# Design review: a nanobody against 6-carboxy-5,6,7,8-tetrahydropterin synthase

The nanobody covers a largely helical face of 6-carboxy-5,6,7,8-tetrahydropterin synthase from Actinomycetes. That surface mixes greasy patches with acidic and polar side chains, and a neighbouring loop adds a basic residue at its edge. Structures and outcomes alike were computed; no binding was ever measured.

Target sequence: MFEITKRFTIEAAHFLPLVPDQHPCANMHGHSYVVEVSVAGELDEYGWVMDFAEIGSVFEPIRTLLDHRLLNDVAGLENPTSEIMSQWIFESMRPNVPRLAWVKVSETATSSSTYRPG

Starting nanobody sequence: QVQLQESGGGLVQAGGSLRLSCAASGHKYAPFDMGWFRQAPGKEREFVGAIGIPASSTSYADSVKDRFTISRDNAKNTVYLEMNNLKPEDTAVYYCAASEEILLDPDEAEKYDYWGQGTQVTVSS

Predicted complex (target, then binder):
């Protein structure tokens, strides 16, 4: 059994509406998000779990929607923590990537959130 | 060559309920946003509601809010429109539409790439 991962970058702004007003994240601010998408499975006749280009094609509408945008304007991302983003992206890709294993969203080089169904 | 096929239309008494289905086929990837529109005789086509992926991304026209519910079965590539408490003014041809993009404004018909042929809903008084 193999697991493959493809990484994407999204530049976006957000604010966290549910934190106390004095919390820094209550103010609009931006991140260079790294989104990692993992697919698990057996190898096909080409020796692939899945073509990386296909993962990219399924992700592209998500990238187009989120990149250079205020995330809070996107339905389902009104409270756009990295946890909620990872789940939102997972659920958006899952119908087209049945073997999607997890989605990880990193706000910084040292902090990330991973969503796995289960 | 994405194809959309509506079904479930018919004649129903006012106050009744009906469920429409829209099956999508012929595409490599399931469409991200799917919408329902309707057109009554002599009137312009109007937005009814839309559902995205994930299914929690729903929106509705004010005239049908709280009476209509959109749901999605991704395993069957099918979207449903549950219509409750139907009124004579709901009489129309109902069209299913799909977009390859995720839409910020799903009530804009020109943003949808594919359309079904429509199914007639008639609500008698």

Residues are numbered sequentially along each chain, not by an antibody scheme. In the starting model, three loops of the binder and one framework residue shared the work. In CDR1, Lys28 formed a salt bridge with target Glu54, Tyr29 lay against target Val58 and Asn96, the backbone of Ala30 hydrogen-bonded to target Asn96, and Phe32 sat on target Pro61, Ile62 and Ser92. In CDR2, Ile53 covered target Ser92 and Pro95, while Pro54 met target Glu91 and Ser92. Framework Asn74 also touched target Pro95. In CDR3, Ile102 filled a greasy patch of target Pro61, Ile62 and Leu65, and Leu104 rested on target Leu65 and Arg69.

The starting design was the first reference. Each round altered the current reference, and a variant replaced it only if it ranked higher.

## Round 1: F32L

The mutation F32L, in CDR1, was predicted to impair binding, and the starting design stayed the reference. Phe32 had packed against target Pro61, Ile62 and Ser92. With leucine the model gave no reliable placement, so no new contacts can be read. Leucine is greasy but lacks an aromatic ring, which may be what this spot missed.

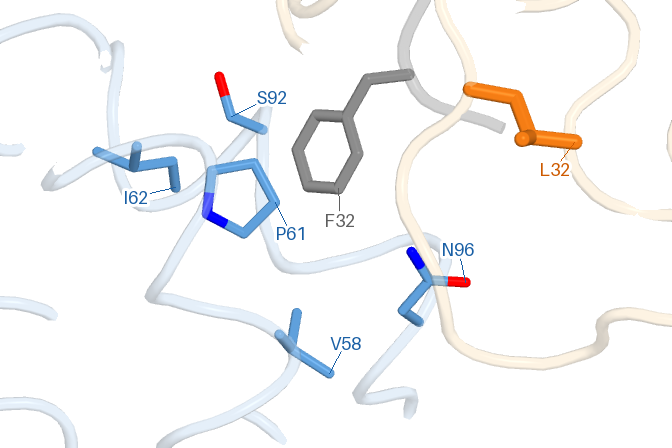
F32L laid onto the earlier design's pose, with the old side chain in gray, the new one in orange and target residues, including Pro61, Ile62 and Ser92, in blue. In every panel, a dashed line is a polar contact in that particular model; only those that persist from model to model count as bonds in the text.

## Round 2: E100Y

The mutation E100Y, in CDR3, was expected to help, and it became the new reference. Glu100 had only grazed target Pro61, and Tyr100 did little more. The contacts therefore do not explain the gain.

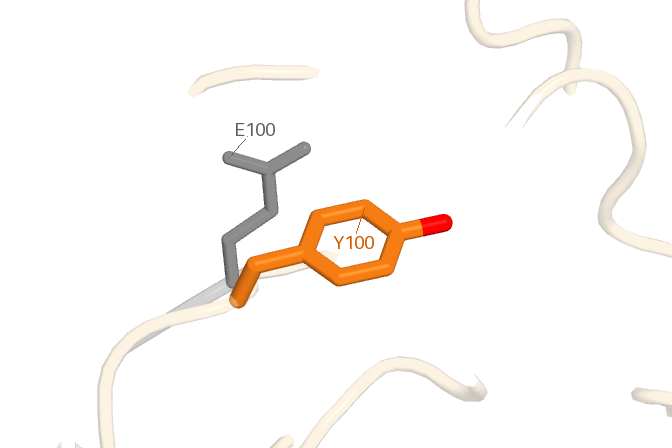
E100Y in CDR3, where no target residue is close enough to be drawn.

## Round 3: Y29L and Y100L

Together, Y29L in CDR1 and Y100L in CDR3 were expected to give a far weaker binder, and the reference was kept. Tyr29 had packed on target Val58 and Asn96, whereas Tyr100 made only a light contact with target Pro61. Neither leucine could be placed with confidence. Losing two aromatic, polar-tipped side chains may have hurt, but the pair cannot be separated here.

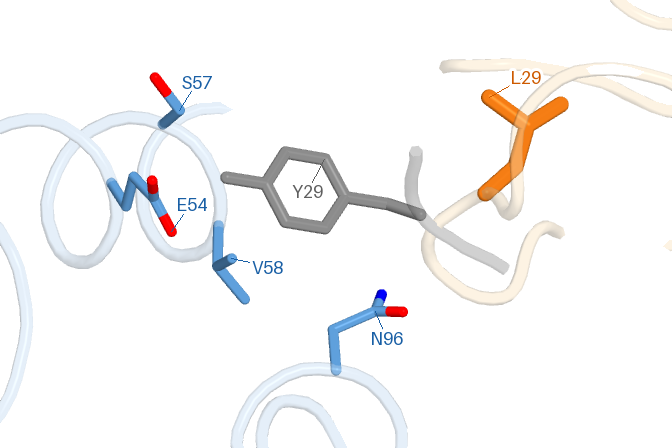
Y29L laid onto the earlier design's pose, near target Glu54, Ser57, Val58 and Asn96.

## Round 4: I102N

The mutation I102N, in CDR3, was predicted to impair binding severely, so the reference did not change. Ile102 had been buried against target Pro61, Ile62 and Leu65. The asparagine variant had no trustworthy pose. A polar amide is probably a poor match for such a greasy patch.

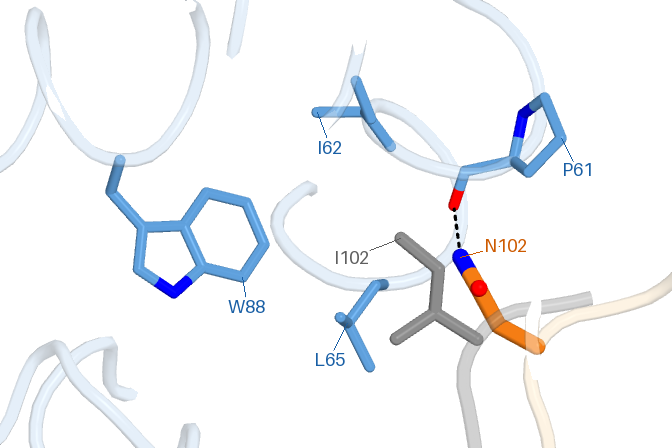
I102N beside target Pro61, Ile62, Leu65 and Trp88.

## Round 5: K28E and L104I

The pair K28E, in CDR1, and L104I, in CDR3, was expected to hurt, and the reference stood. Lys28 had formed a salt bridge with target Glu54; Leu104 had packed on target Leu65, Arg69 and Val74. Neither replacement had a dependable position in the model. Glutamate would place like charge near Glu54, a likely liability, though L104I may have contributed too.

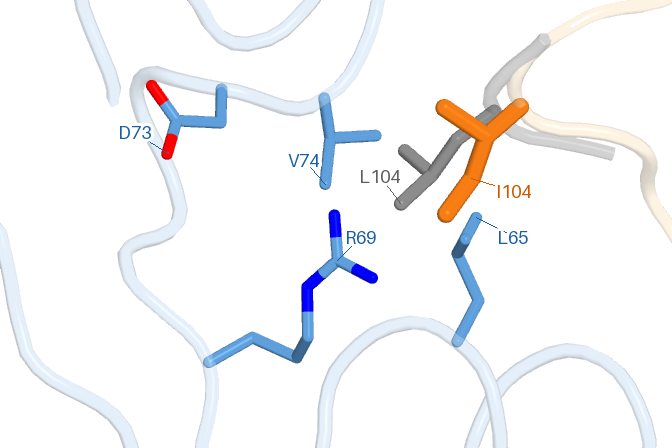
L104I beside target Leu65, Arg69, Asp73 and Val74.

## Round 6: F32I and P54V

Combining F32I in CDR1 with P54V in CDR2 was predicted to weaken binding by a wide margin, and the variant was dropped. In the reference, Phe32 packed on target Pro61 and Ser92, and Pro54 on target Glu91. The new side chains could not be located reliably. Isoleucine, like leucine earlier, removes the ring at position 32, which may be part of the problem; the share due to P54V is unknown.

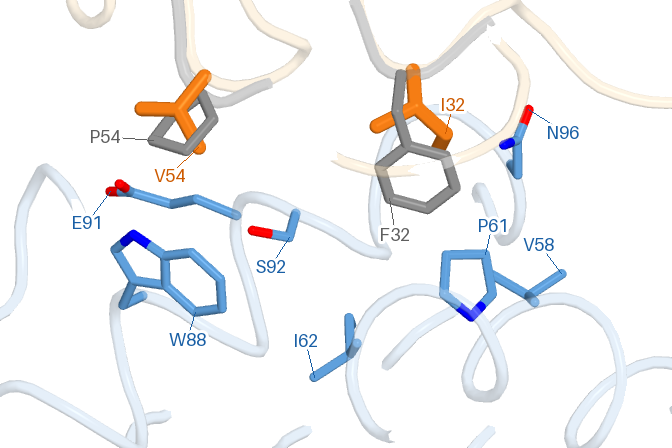
F32I and P54V near target Val58, Pro61, Ile62, Trp88, Glu91, Ser92 and Asn96.

## Round 7: F32Y and P54N

The same two positions changed again, now as F32Y and P54N, and the variant was expected to be a stronger binder. It became the reference. Tyr32 kept its packing on target Pro61 and its side chain added a hydrogen bond to the backbone of target Val58, although the contact with Ser92 was no longer listed. Asn54 stayed against target Glu91, as Pro54 had. Tyrosine's pairing of a ring with a hydroxyl plausibly suits position 32, but the two mutations were not tested apart.

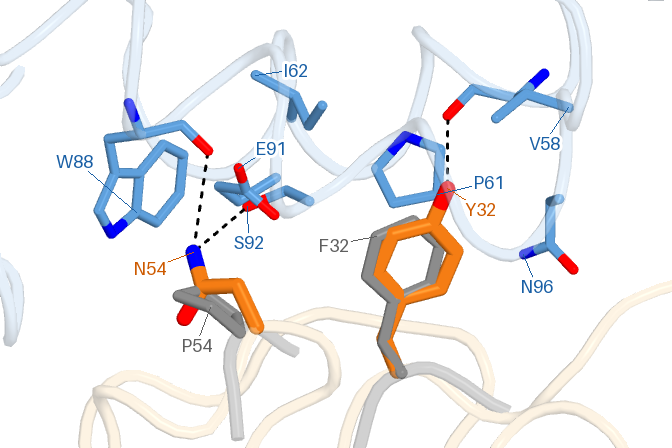
F32Y and P54N near target Val58, Pro61, Trp88, Glu91 and Ser92.

## Round 8: Y32K and E101F

With Y32K in CDR1 and E101F in CDR3, binding was predicted to be far worse, and the reference remained. Tyr32 had held the backbone of target Val58 and packed on target Pro61; Glu101 had only brushed target Pro61 and Thr64. No reliable pose emerged for either new residue. Lysine gives up the aromatic ring, a plausible cost, but this pair alone cannot assign the loss.

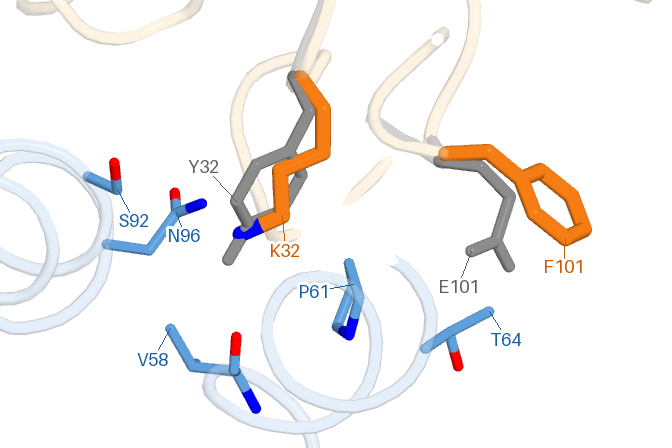
Y32K and E101F laid onto the earlier design's pose, near target Val58, Pro61, Thr64, Ser92 and Asn96.

## Round 9: I53S

The mutation I53S, in CDR2, was expected to hurt, and it was not carried forward. Ile53 had packed on target Ser92 and Pro95. Ser53 still touched both, and its side chain gained a hydrogen bond to the backbone of Ser92. That bond apparently did not make up for the smaller, less greasy side chain.

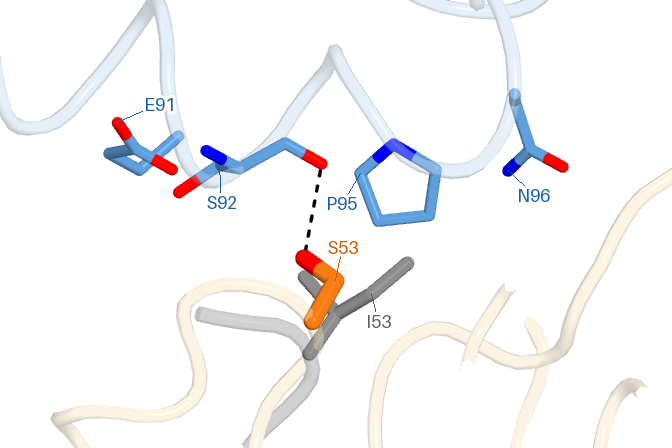
I53S beside target Glu91, Ser92, Pro95 and Asn96.

## Round 10: A30N and D105N

The double change of A30N in CDR1 and D105N in CDR3 was predicted to improve binding, and it set a new reference. The backbone of residue 30 hydrogen-bonded to target Asn96 before and after, and residue 105 had no steady target contact in either form. The listed contacts do not account for the gain, nor show which mutation mattered.

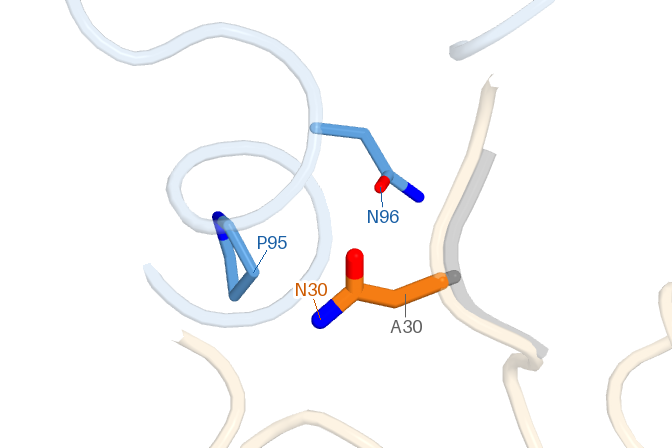
A30N beside target Pro95 and Asn96.

## Round 11: N30G and Y100Q

With N30G in CDR1 and Y100Q in CDR3, the variant was expected to be a weaker binder, and the reference held. Residue 30 kept its backbone hydrogen bond to target Asn96, and residue 100 still only skimmed target Pro61. Nearby Tyr29 even gained a hydrogen bond to target Glu54. The contacts leave the loss unexplained, and the two mutations cannot be told apart.

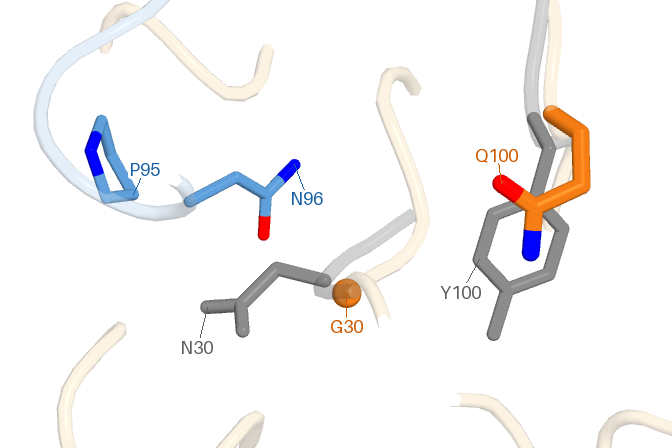
N30G and Y100Q, with target Pro95 and Asn96 drawn.

## Round 12: Y32K

Tested alone, Y32K was predicted to impair binding greatly, and the reference stayed put. Tyr32 had hydrogen-bonded to the backbone of target Val58 and packed on target Pro61, but Lys32 had no confident placement. This isolates a large penalty for lysine, probably because a flexible charged chain cannot replace an aromatic ring here.

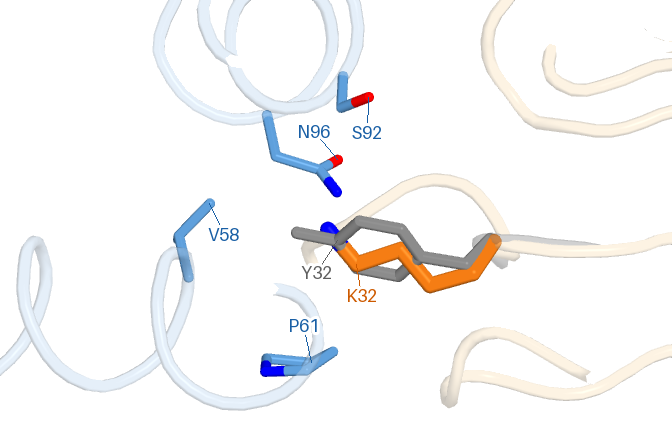
Y32K laid onto the earlier design's pose, near target Val58, Pro61, Ser92 and Asn96.

## Round 13: E101L and L104H

Two CDR3 mutations, E101L and L104H, were together expected to hurt badly, and neither was kept. Glu101 had lightly met target Pro61 and Thr64; Leu101 had no steady contact. Leu104 had packed on target Leu65 and Val74, whereas His104 packed on Leu65 and Arg69 and hydrogen-bonded to Arg69. Histidine's greater polarity may suit the greasy part of this site poorly, but E101L could also have contributed.

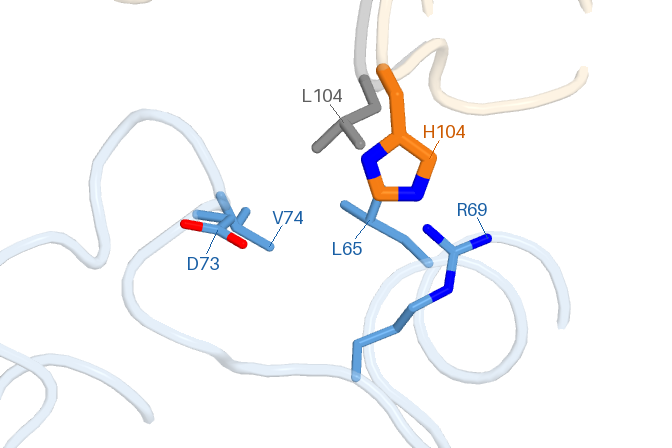
L104H beside target Leu65, Arg69, Asp73 and Val74.

## Round 14: I53N

The mutation I53N was predicted to impair binding, leaving the reference in place. As with serine, Asn53 kept the packing on target Ser92 and Pro95 and gained a side-chain hydrogen bond to the backbone of Ser92. Here too, added polarity seems a poor trade for isoleucine's greasy surface.

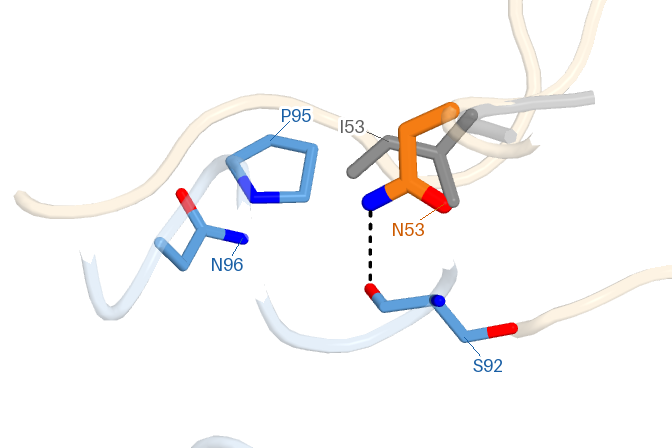
I53N beside target Ser92, Pro95 and Asn96.

## Round 15: S57R

The mutation S57R, in CDR2, was expected to help, and it became the reference. Ser57 had scarcely met target Ala75, while Arg57 packed on target Ala75 and Trp88. Elsewhere, Asn54 gained packing on target Ser92 and a side-chain hydrogen bond to the backbone of Trp88. The longer side chain probably helped by covering more of the target.

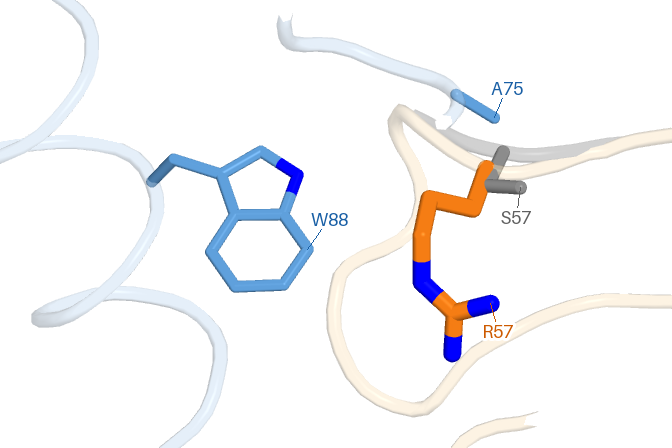
S57R beside target Ala75 and Trp88.

## Round 16: Y29L and Y32R

Joining Y29L to Y32R in CDR1 was predicted to make binding far worse, and the reference was retained. Tyr29 had packed on target Val58 and Asn96, and Tyr32 had packed on target Pro61 while bonding to the backbone of Val58. Neither new side chain had a reliable pose. Arginine, like lysine, lacks the ring at position 32, a likely cause of harm, though Y29L was not isolated.

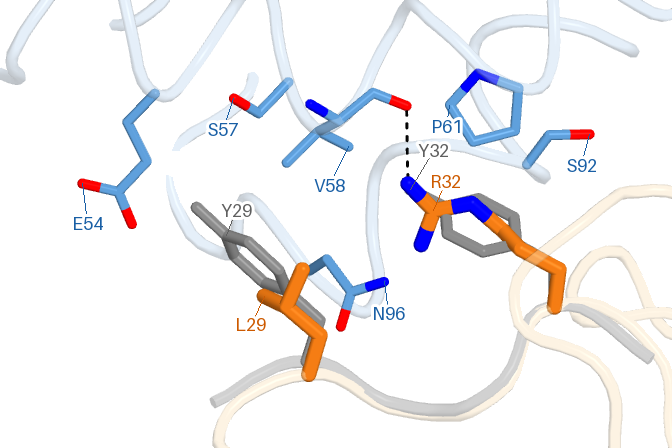
Y29L and Y32R near target Glu54, Ser57, Val58, Pro61, Ser92 and Asn96.

## Round 17: Y29R and S56L

The pair Y29R, in CDR1, and S56L, in CDR2, was expected to leave binding about the same, so the reference was not replaced. Arg29 kept the packing on target Val58 and Asn96 and added packing and a hydrogen bond to target Ser57. Residue 56 stayed at the fringe of target Gly76 and Trp88 in both forms. Arginine's length and polarity may make up for the lost ring at position 29, though opposing effects from the pair cannot be excluded.

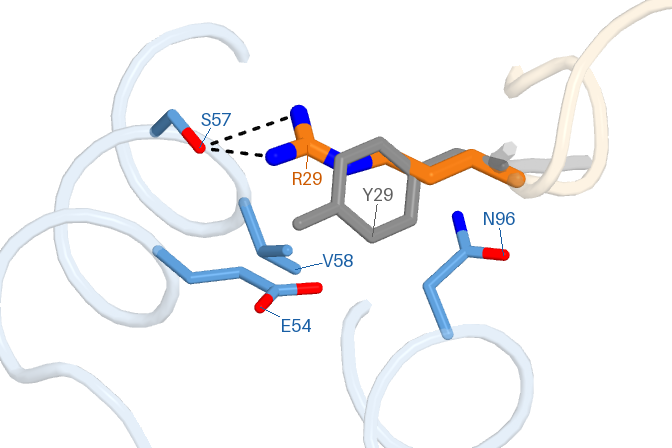
Y29R beside target Glu54, Ser57, Val58 and Asn96.

## The resulting design

The best design overall was the reference set in round 15, carrying E100Y, F32Y, P54N, A30N, D105N and S57R. It was predicted to bind far better than the starting design, with a confidently modelled interface.

Final nanobody sequence: QVQLQESGGGLVQAGGSLRLSCAASGHKYNPYDMGWFRQAPGKEREFVGAIGINASRTSYADSVKDRFTISRDNAKNTVYLEMNNLKPEDTAVYYCAASYEILLNPDEAEKYDYWGQGTQVTVSS

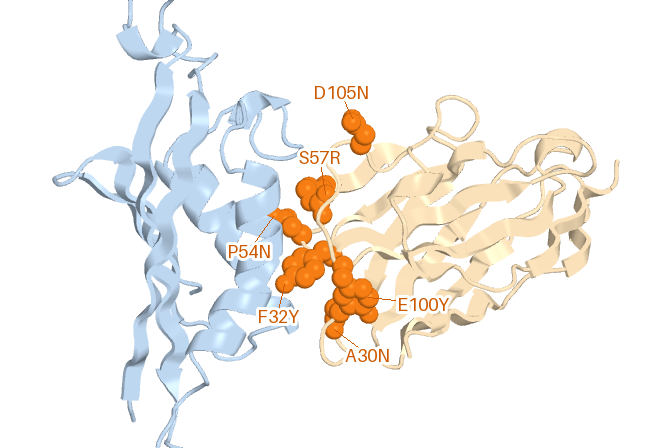
The whole final complex, with the target in pale blue, the binder in pale orange and the side chains that differ from the start as orange spheres.

## What this target wants from a binder

The predictions favor an aromatic side chain at binder position 32, best as tyrosine, which can pack on target Pro61 and hydrogen-bond to the Val58 backbone. Leucine and lysine each ranked lower alone, and isoleucine and arginine did so within pairs. Position 102 calls for a greasy residue such as isoleucine against target Pro61, Ile62 and Leu65; asparagine was heavily penalized. Position 53 also favors isoleucine over serine or asparagine, even though both polar residues gained a hydrogen bond.

At position 57, a long side chain such as arginine is favored for its reach across target Ala75 and Trp88. Tyr100 was favored over glutamate, for reasons the contacts do not show.

Other lessons are less certain because mutations came together. Lys28 suits acidic target Glu54, and leucine at 104 fits its largely greasy surroundings, but their replacements were never tested alone. Position 29 seems to accept tyrosine or arginine, while leucine appeared only in variants that fell far behind. Asparagine at 30, 54 and 105 arrived in favorable pairs, without proof that each one helps.

Overall, the predictions favor keeping the greasy contacts at 53 and 102, avoiding non-aromatic replacements at 32, and not trading a good fit for one extra hydrogen bond.